Side-chain edits to a nanobody designed against an OsmC family protein

The target is an OsmC family protein from Lactobacillaceae, possibly a single domain of it. The modelled site combines helices, β-strands and loops, including a stretch near the N-terminus.

Target sequence: MGGTNTGMNPVELVLSSLGTSLQETAAELAPKNKFNYEQMIVSLEGDLDAAGFMGDPDIRNGFQEIRYQLQFKTQESQADCGKFADLVAANCPIEDMLSHGVTVVLDQVEIV

Starting nanobody (VHH) sequence: EVQLVESGGGLVQAGGSLRLSCAASGFTFSDATLTWYRQAPGKEREWVAAIDPDGDTEYADSVKGRFTISRDNSKNTVYLQMNSLKPEDTAVYYCNVFVRISPRRVSEYWGQGTQVTVSS

The two are predicted to dock like this:
Amino acid sequence: MGGTNTGMNPVELVLSSLGTSLQETAAELAPKNKFNYEQMIVSLEGDLDAAGFMGDPDIRNGFQEIRYQLQFKTQESQADCGKFADLVAANCPIEDMLSHGVTVVLDQVEIV
Amino acid sequence: EVQLVESGGGLVQAGGSLRLSCAASGFTFSDATLTWYRQAPGKEREWVAAIDPDGDTEYADSVKGRFTISRDNSKNTVYLQMNSLKPEDTAVYYCNVFVRISPRRVSEYWGQGTQVTVSS
Repeated sequence: MGGTNTGMNPVELVLSSLGTSLQETAAELAPKNKFNYEQMIVSLEGDLDAAGFMGDPDIRNGFQEIRYQLQFKTQESQADCGKFADLVAANCPIEDMLSHGVTVVLDQVEIV
Repeated sequence: EVQLVESGGGLVQAGGSLRLSCAASGFTFSDATLTWYRQAPGKEREWVAAIDPDGDTEYADSVKGRFTISRDNSKNTVYLQMNSLKPEDTAVYYCNVFVRISPRRVSEYWGQGTQVTVSS
């Protein structure tokens, strides 16, 4: 399979993509802000009601809420970790997409 | 309680081999995709390999042909056989899973990691 195929189902891939984007954003911002860490672990969780997927029109089909925890292995203070995490979240592309939504357009349908 | 515990890391010379294990509990192992990641100091976490419930495997290009992921559902354990090790493989290796912990919630879990150090 081309690219990165993790074997995850599509909703797990959405969560994993957020985790990856947070990791990449943190790695890019840390030196610019003189923030040092040895490890950052991102653990994700989401509320996804199967009833919506199964066709119940009163239940949203997608994630109702996504949450994450950050664990730092670092000598930086708790307060500085919090400030850094806020900066990462503010600059993370996938978090922006999920938090504000993106218009998705079906451009063309064809038989081949 | 979902738990993942990695083991099998250590110091090895370039060209050598190691076998990592990830022992899992607290979820239906046979239904899950298990993934190995690694992270070197100061670098981004890197996806390494995954194995789905059907036994289908995928690998990062950097490890194809050298690493083999496998699972033993009877022991709730996923393995990473690492051959032809290079200094660039030096990292903490982590086991990862997403689990549907209720009809309404999916959560991600990580092991504590196991250090692999490859000397030249």

Residues are numbered sequentially along each chain, not by an antibody scheme. All structures are computer models, and effects on binding are predicted from them rather than measured. Each variant is made from the running best, initially the starting design, and compared with it.

The first variant carries E108M, which replaces a CDR3 glutamate with flexible, nonpolar methionine. The starting design has no reliable placement on the target, so Glu108 has no assignable partners. Computed binding goes down. The variant cannot be placed reliably either, leaving no structural explanation, and the edit is dropped.

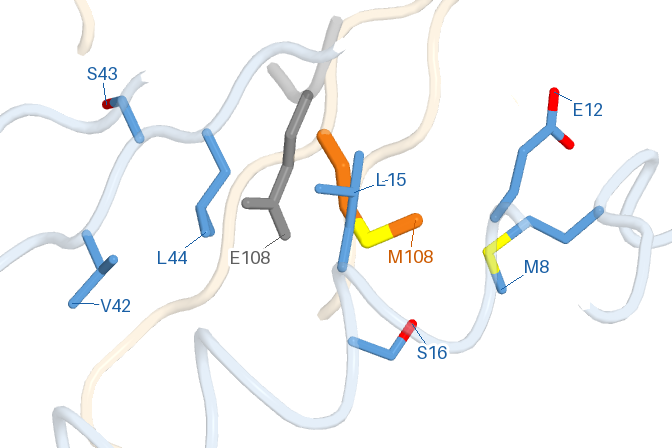
E108M near target Glu12, Leu15, Ser16 and Leu44, with the old side chain in gray, the new one in orange and target residues in blue. Only one of the repeated predictions is pictured each time, with dashes for its possible hydrogen bonds; the discussion ignores those that don't recur across predictions.

S107P puts proline in place of the neighboring CDR3 serine, whose contacts are likewise unknown. This edit is expected to hurt. Proline restricts the backbone and removes an amide hydrogen, which might disturb the loop, but the binding geometry is too uncertain to confirm this. The starting design stays.

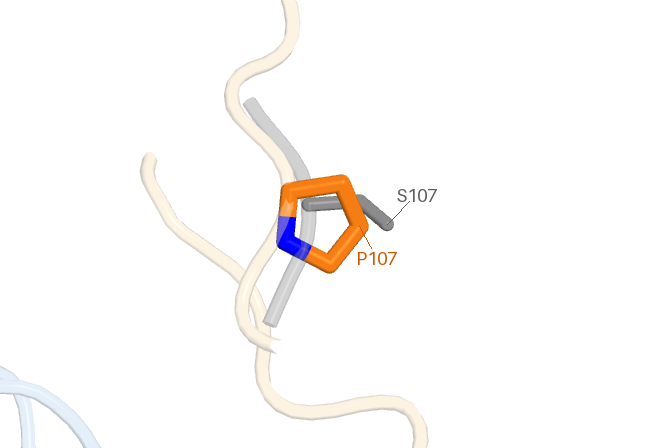
S107P, with the old binder laid onto the new pose and no target residue close enough to draw.

E58D shortens an acidic CDR2 side chain, also without defined partners, by one methylene group. The modelled interface improves, and the variant becomes the running best. The binder now has a defined placement, in which Asp58 rests against target Asn5 and hydrogen-bonds to its backbone. Since the charge is unchanged, the shorter reach probably suits the target's N-terminal loop better.

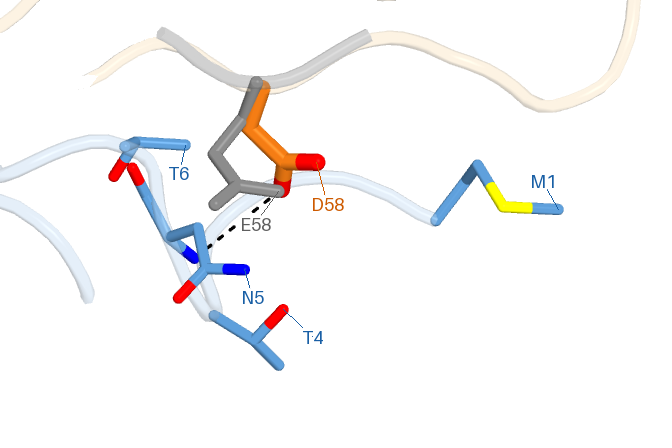
E58D beside target Thr4, Asn5 and Thr6.

E108F introduces an aromatic ring into CDR3. In the running best, Glu108 lies against target Leu44 and hydrogen-bonds to its backbone, including through its own main chain. The edit is predicted to destabilize the complex and is discarded. No dependable contacts emerge for Phe108; a rigid ring may be hard to accommodate where the two backbones pair.

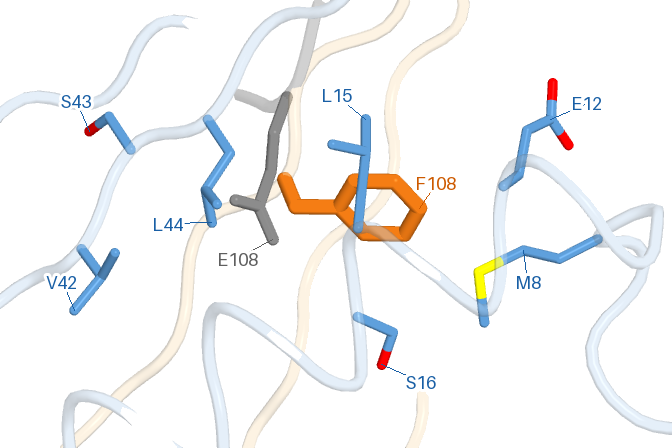
E108F among target Glu12, Leu15, Ser16 and Leu44.

E108L exchanges the same glutamate, paired with target Leu44, for a smaller, aliphatic side chain. Computed binding falls, and Glu108 stays. The binder's placement becomes uncertain, suggesting that nonpolar character alone is not enough at this position.

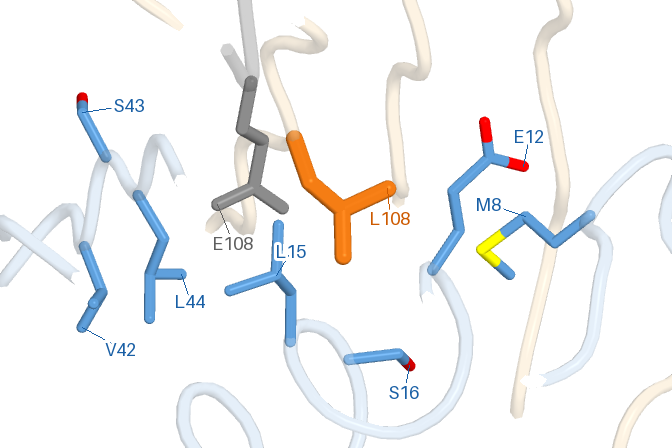
E108L with target Leu15, Ser16, Ser43 and Leu44.

T35Y enlarges a CDR1 threonine that only grazes target Met8. The modelled interface deteriorates, so threonine is retained. Tyr35 has no trustworthy contacts to inspect, but its ring may need more room than the target's N-terminal loop leaves.

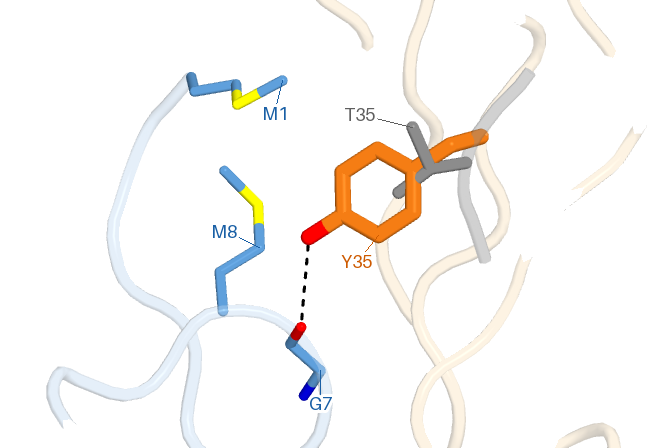
T35Y near target Met1, Gly7 and Met8.

E108V substitutes a short, β-branched residue for the glutamate that bonds to target Leu44. The edit is expected to hurt and is not kept. The complex again lacks a well-defined arrangement. Valine, like leucine and phenylalanine, may give up glutamate's polar interactions without fitting well enough to replace them.

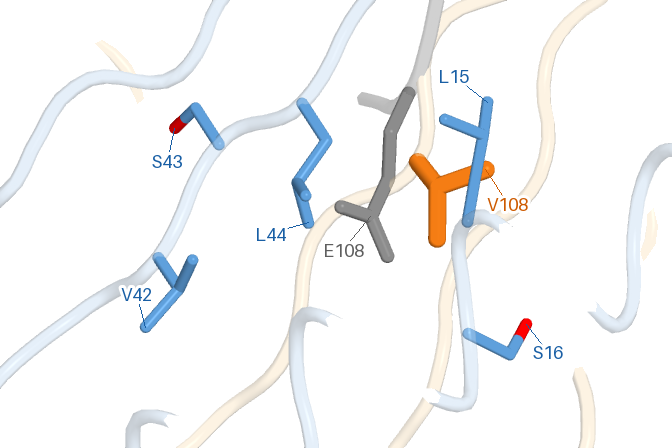
E108V next to target Leu15, Ser16 and Leu44.

F98V+R104N+E108F alters CDR3 in three places. Phe98 lies on target Met8, Glu12, Leu15 and Ser16; Arg104 forms a salt bridge with target Asp49 and a main-chain hydrogen bond with target Leu48; and Glu108 pairs with target Leu44. Computed binding goes down, and none of the edits is carried forward. The new contacts cannot be resolved. Losing the ring at 98 or the charge at 104 could contribute, but E108F is already unfavorable alone, and the effects cannot be separated.

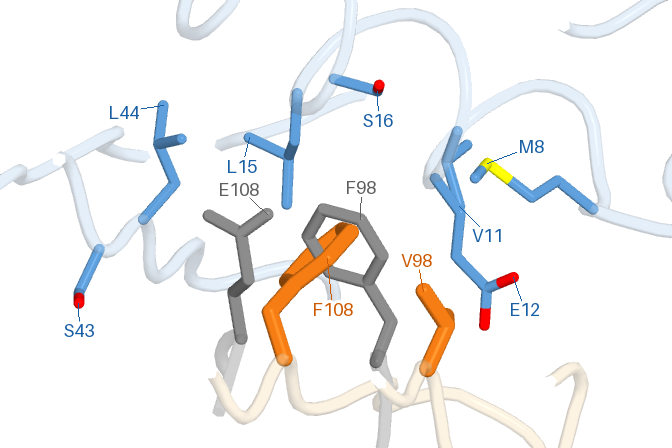
E108F and F98V near target Met8, Glu12, Leu15 and Leu44, with the variant laid onto the earlier design's pose.

R100W replaces a CDR3 arginine that hydrogen-bonds to the backbone of target Leu48. Computed binding goes up sharply, and the running best now carries E58D+R100W. Trp100 packs against target Val11 and Leu48 and donates a hydrogen bond to target Glu12. Elsewhere, binder Val92 meets target Gln39, and binder Val106 meets target Phe63. The indole probably suits this spot because it covers nonpolar surface while still offering an NH group to a nearby acid.

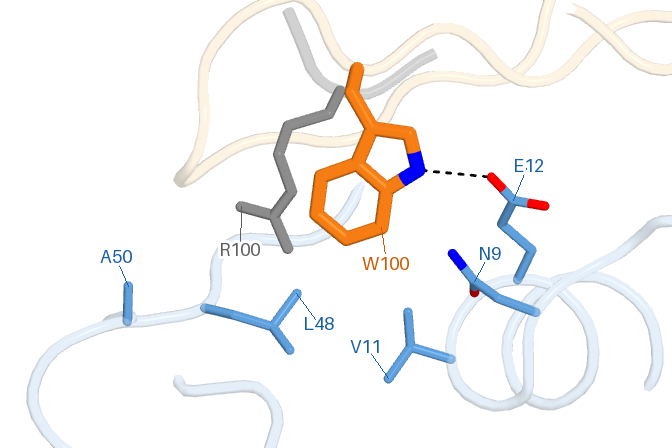
R100W among target Val11, Glu12, Leu48 and Ala50.

S107G removes a CDR3 side chain from a residue that touches and hydrogen-bonds to target Glu45. The edit is predicted to destabilize the complex greatly and is set aside. The binder no longer docks in a clear orientation. Loss of the hydroxyl and added backbone freedom may loosen the loop, at least with its present neighbors.

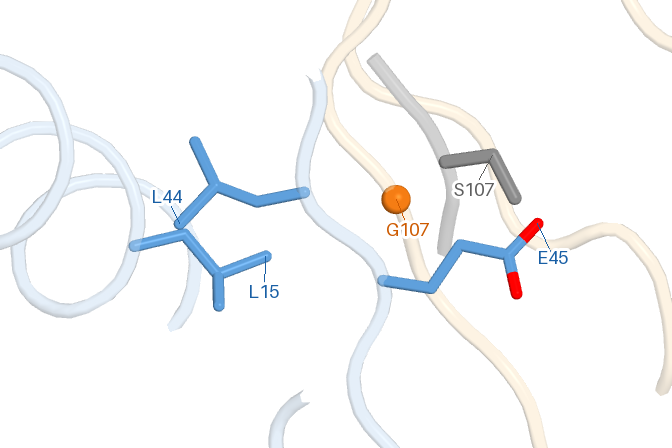
S107G beside target Leu15, Leu44 and Glu45.

F98D puts a small acid in place of the ring that covers target Met8, Glu12, Leu15 and Ser16. The modelled interface deteriorates severely, and Phe98 stays. Although Asp98 cannot be located with confidence, it would plausibly leave this largely helical surface uncovered and bring negative charge close to target Glu12.

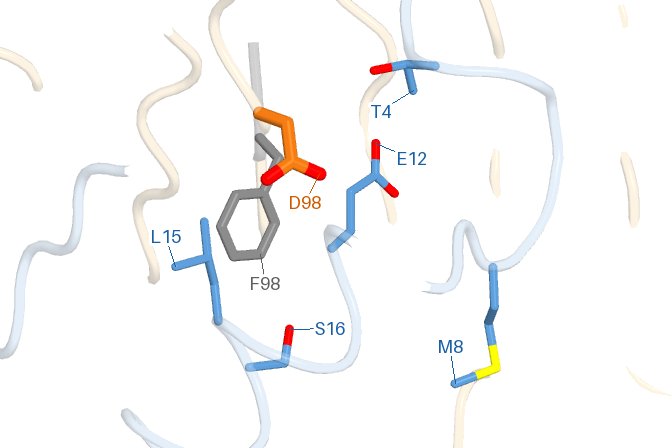
F98D with target Met8, Glu12, Leu15 and Ser16.

D31L changes a CDR1 aspartate that has no persistent contact with the target. Computed binding drops steeply, and the edit is rejected. Leu31 finds no steady partner either. Binder Val106 gains contact with target Gly46 while binder Val92 loses target Gln39, but these changes do not explain so large an effect.

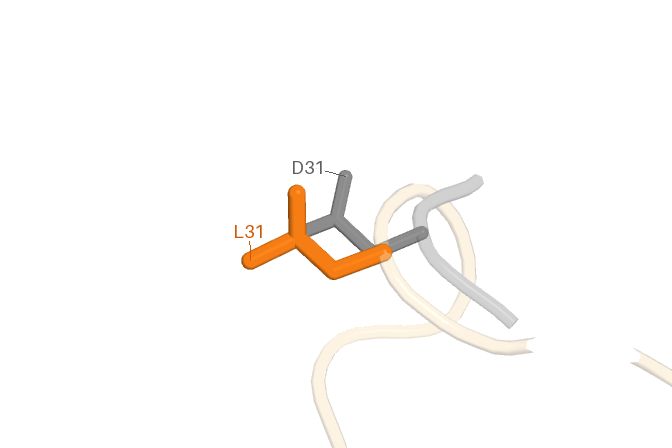
D31L, with no target residue close enough to draw.

F98L keeps a nonpolar side chain where phenylalanine meets target Met8, Glu12, Leu15 and Ser16, but makes it smaller and aliphatic. The edit is expected to hurt considerably, leaving the running best unchanged. No reliable binding geometry remains. Together with F98D, this suggests that the size and flat face of the ring matter beyond its hydrophobicity.

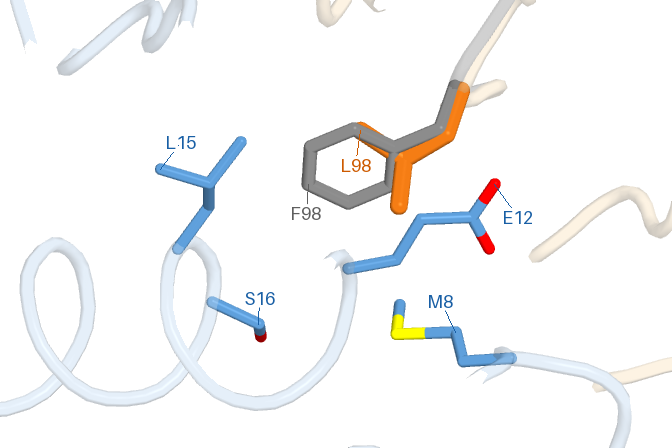
F98L near target Met8, Glu12, Leu15 and Ser16, with the variant laid onto the earlier design's pose.

I101L+S107G+E108M changes the part of CDR3 beside the target strand. Ile101 only brushes target Glu45, Ser107 hydrogen-bonds to that residue, and Glu108 pairs with target Leu44. The combination is predicted to stabilize the complex, and all three edits join the running best.

The binder shifts on the target. Leu101 now rests on target Glu45, while Gly107 makes only glancing contact with the strand. Met108 keeps the main-chain bond and packing with target Leu44 and also reaches target Glu12, Leu15 and Ser16. Binder Tyr37 gains a hydrogen bond to target Ser16, and binder Phe98 and Trp100 reach target Val11 and Ala50, respectively. Binder Gln39 loses its contacts with target Gln23 and Gln39. Unbranched methionine may fit between helix and strand once the loop can adjust around it. However, E108M and S107G were each unfavorable alone in earlier designs, and I101L has not been isolated, so the gain can be credited only to the set.

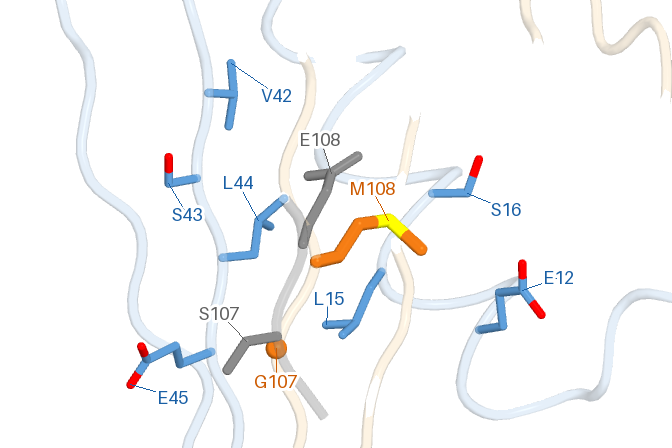
E108M and S107G with target Glu12, Leu15, Ser16, Leu44 and Glu45.

F98L is now made in the shifted complex, where Phe98 contacts target Val11, Glu12 and Leu15. Computed binding goes down by a wide margin, and phenylalanine is kept. The leucine variant again has no dependable placement, so the ring appears to be needed against this helix in both arrangements.

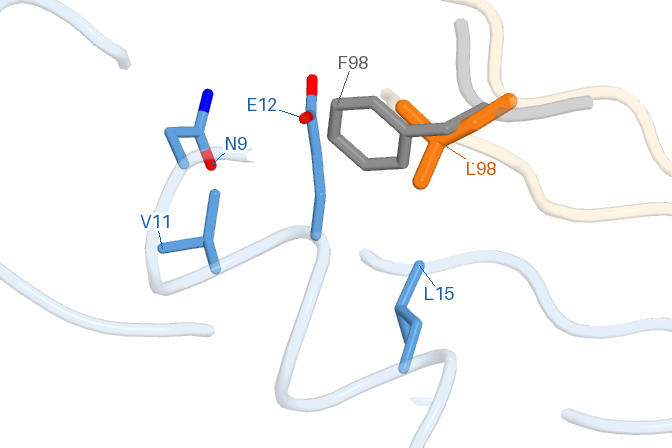
F98L beside target Val11, Glu12 and Leu15.

V106L lengthens a CDR3 valine that sits against target Val11, Gly46 and Phe63 and shares a main-chain hydrogen bond with that glycine. The modelled interface deteriorates markedly, and the edit is dropped. The contacts of Leu106 are uncertain, but its extra bulk could push the paired backbones apart.

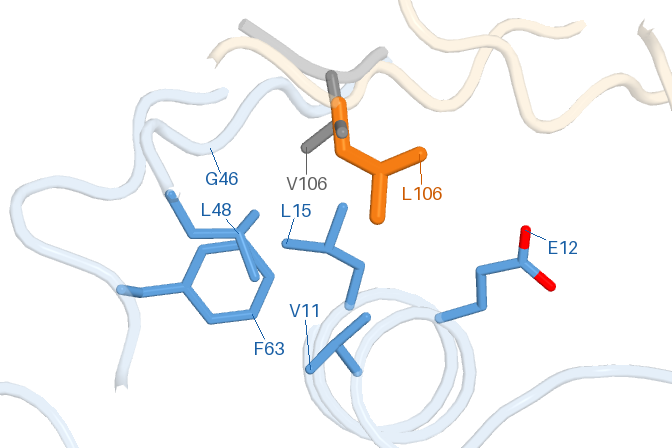
V106L among target Val11, Gly46, Leu48 and Phe63.

V106A trims the same valine, which touches target Val11, Gly46 and Phe63, to a methyl side chain. This is predicted to destabilize the complex strongly, so Val106 stays. Ala106 retains the main-chain bond to target Gly46 but loses the packing. Binder Met108 and Trp110 also lose packing against target Leu44 and Gly19, respectively, while binder Tyr109 gains it against target Glu45, and binder Arg105 approaches the like-charged target Arg67. Alanine probably underfills a space that leucine overfills.

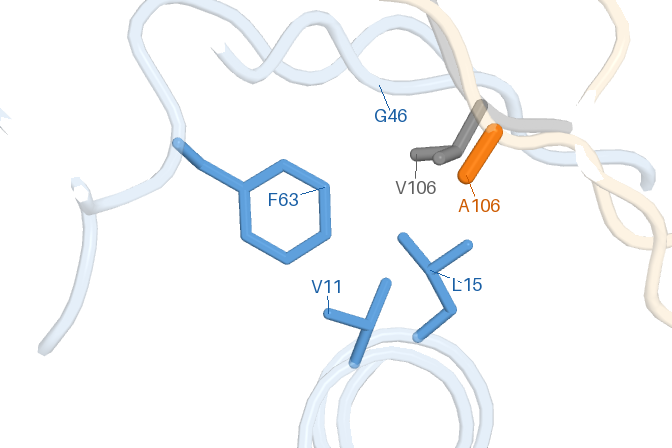
V106A with target Val11, Leu15, Gly46 and Phe63.

The overall best design carries E58D+R100W+I101L+S107G+E108M. Its computed binding is far better than that of the starting design, and its interface is modelled with confidence.

Final sequence: EVQLVESGGGLVQAGGSLRLSCAASGFTFSDATLTWYRQAPGKEREWVAAIDPDGDTDYADSVKGRFTISRDNSKNTVYLQMNSLKPEDTAVYYCNVFVWLSPRRVGMYWGQGTQVTVSS

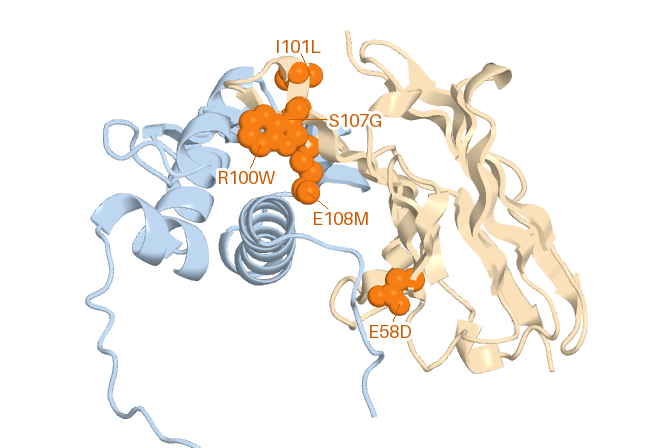
The whole final complex, with the target in pale blue, the binder in pale orange and side chains that differ from the start as orange spheres.

For this target, the predictions favor a CDR3 that runs along the strand and adjoining residues, with binder Pro103, Arg104, Val106 and Met108 making main-chain hydrogen bonds to target Ala50, Leu48, Gly46 and Leu44, respectively. Nonpolar side chains of particular shapes accompany this pairing. Position 98 favors phenylalanine against the target helix, position 100 favors tryptophan, which finally lies on target Leu48, Ala50 and Phe53, and position 106 favors the intermediate size of valine. Methionine at 108 is favored only in the design that also has Leu101 and Gly107. Around this core, the models prefer a short acid at 58 against the target's N-terminal loop and retain the salt bridge from binder Arg104 to target Asp49, with framework Tyr37, Trp47 and Trp110 adding contacts.

The predictions disfavor smaller or acidic residues at 98, a larger or smaller side chain at 106, tyrosine at 35, and the isolated edits tried at 107 and 108. They also disfavor leucine in place of Asp31, which shows that a position without steady target contacts is not necessarily free to change.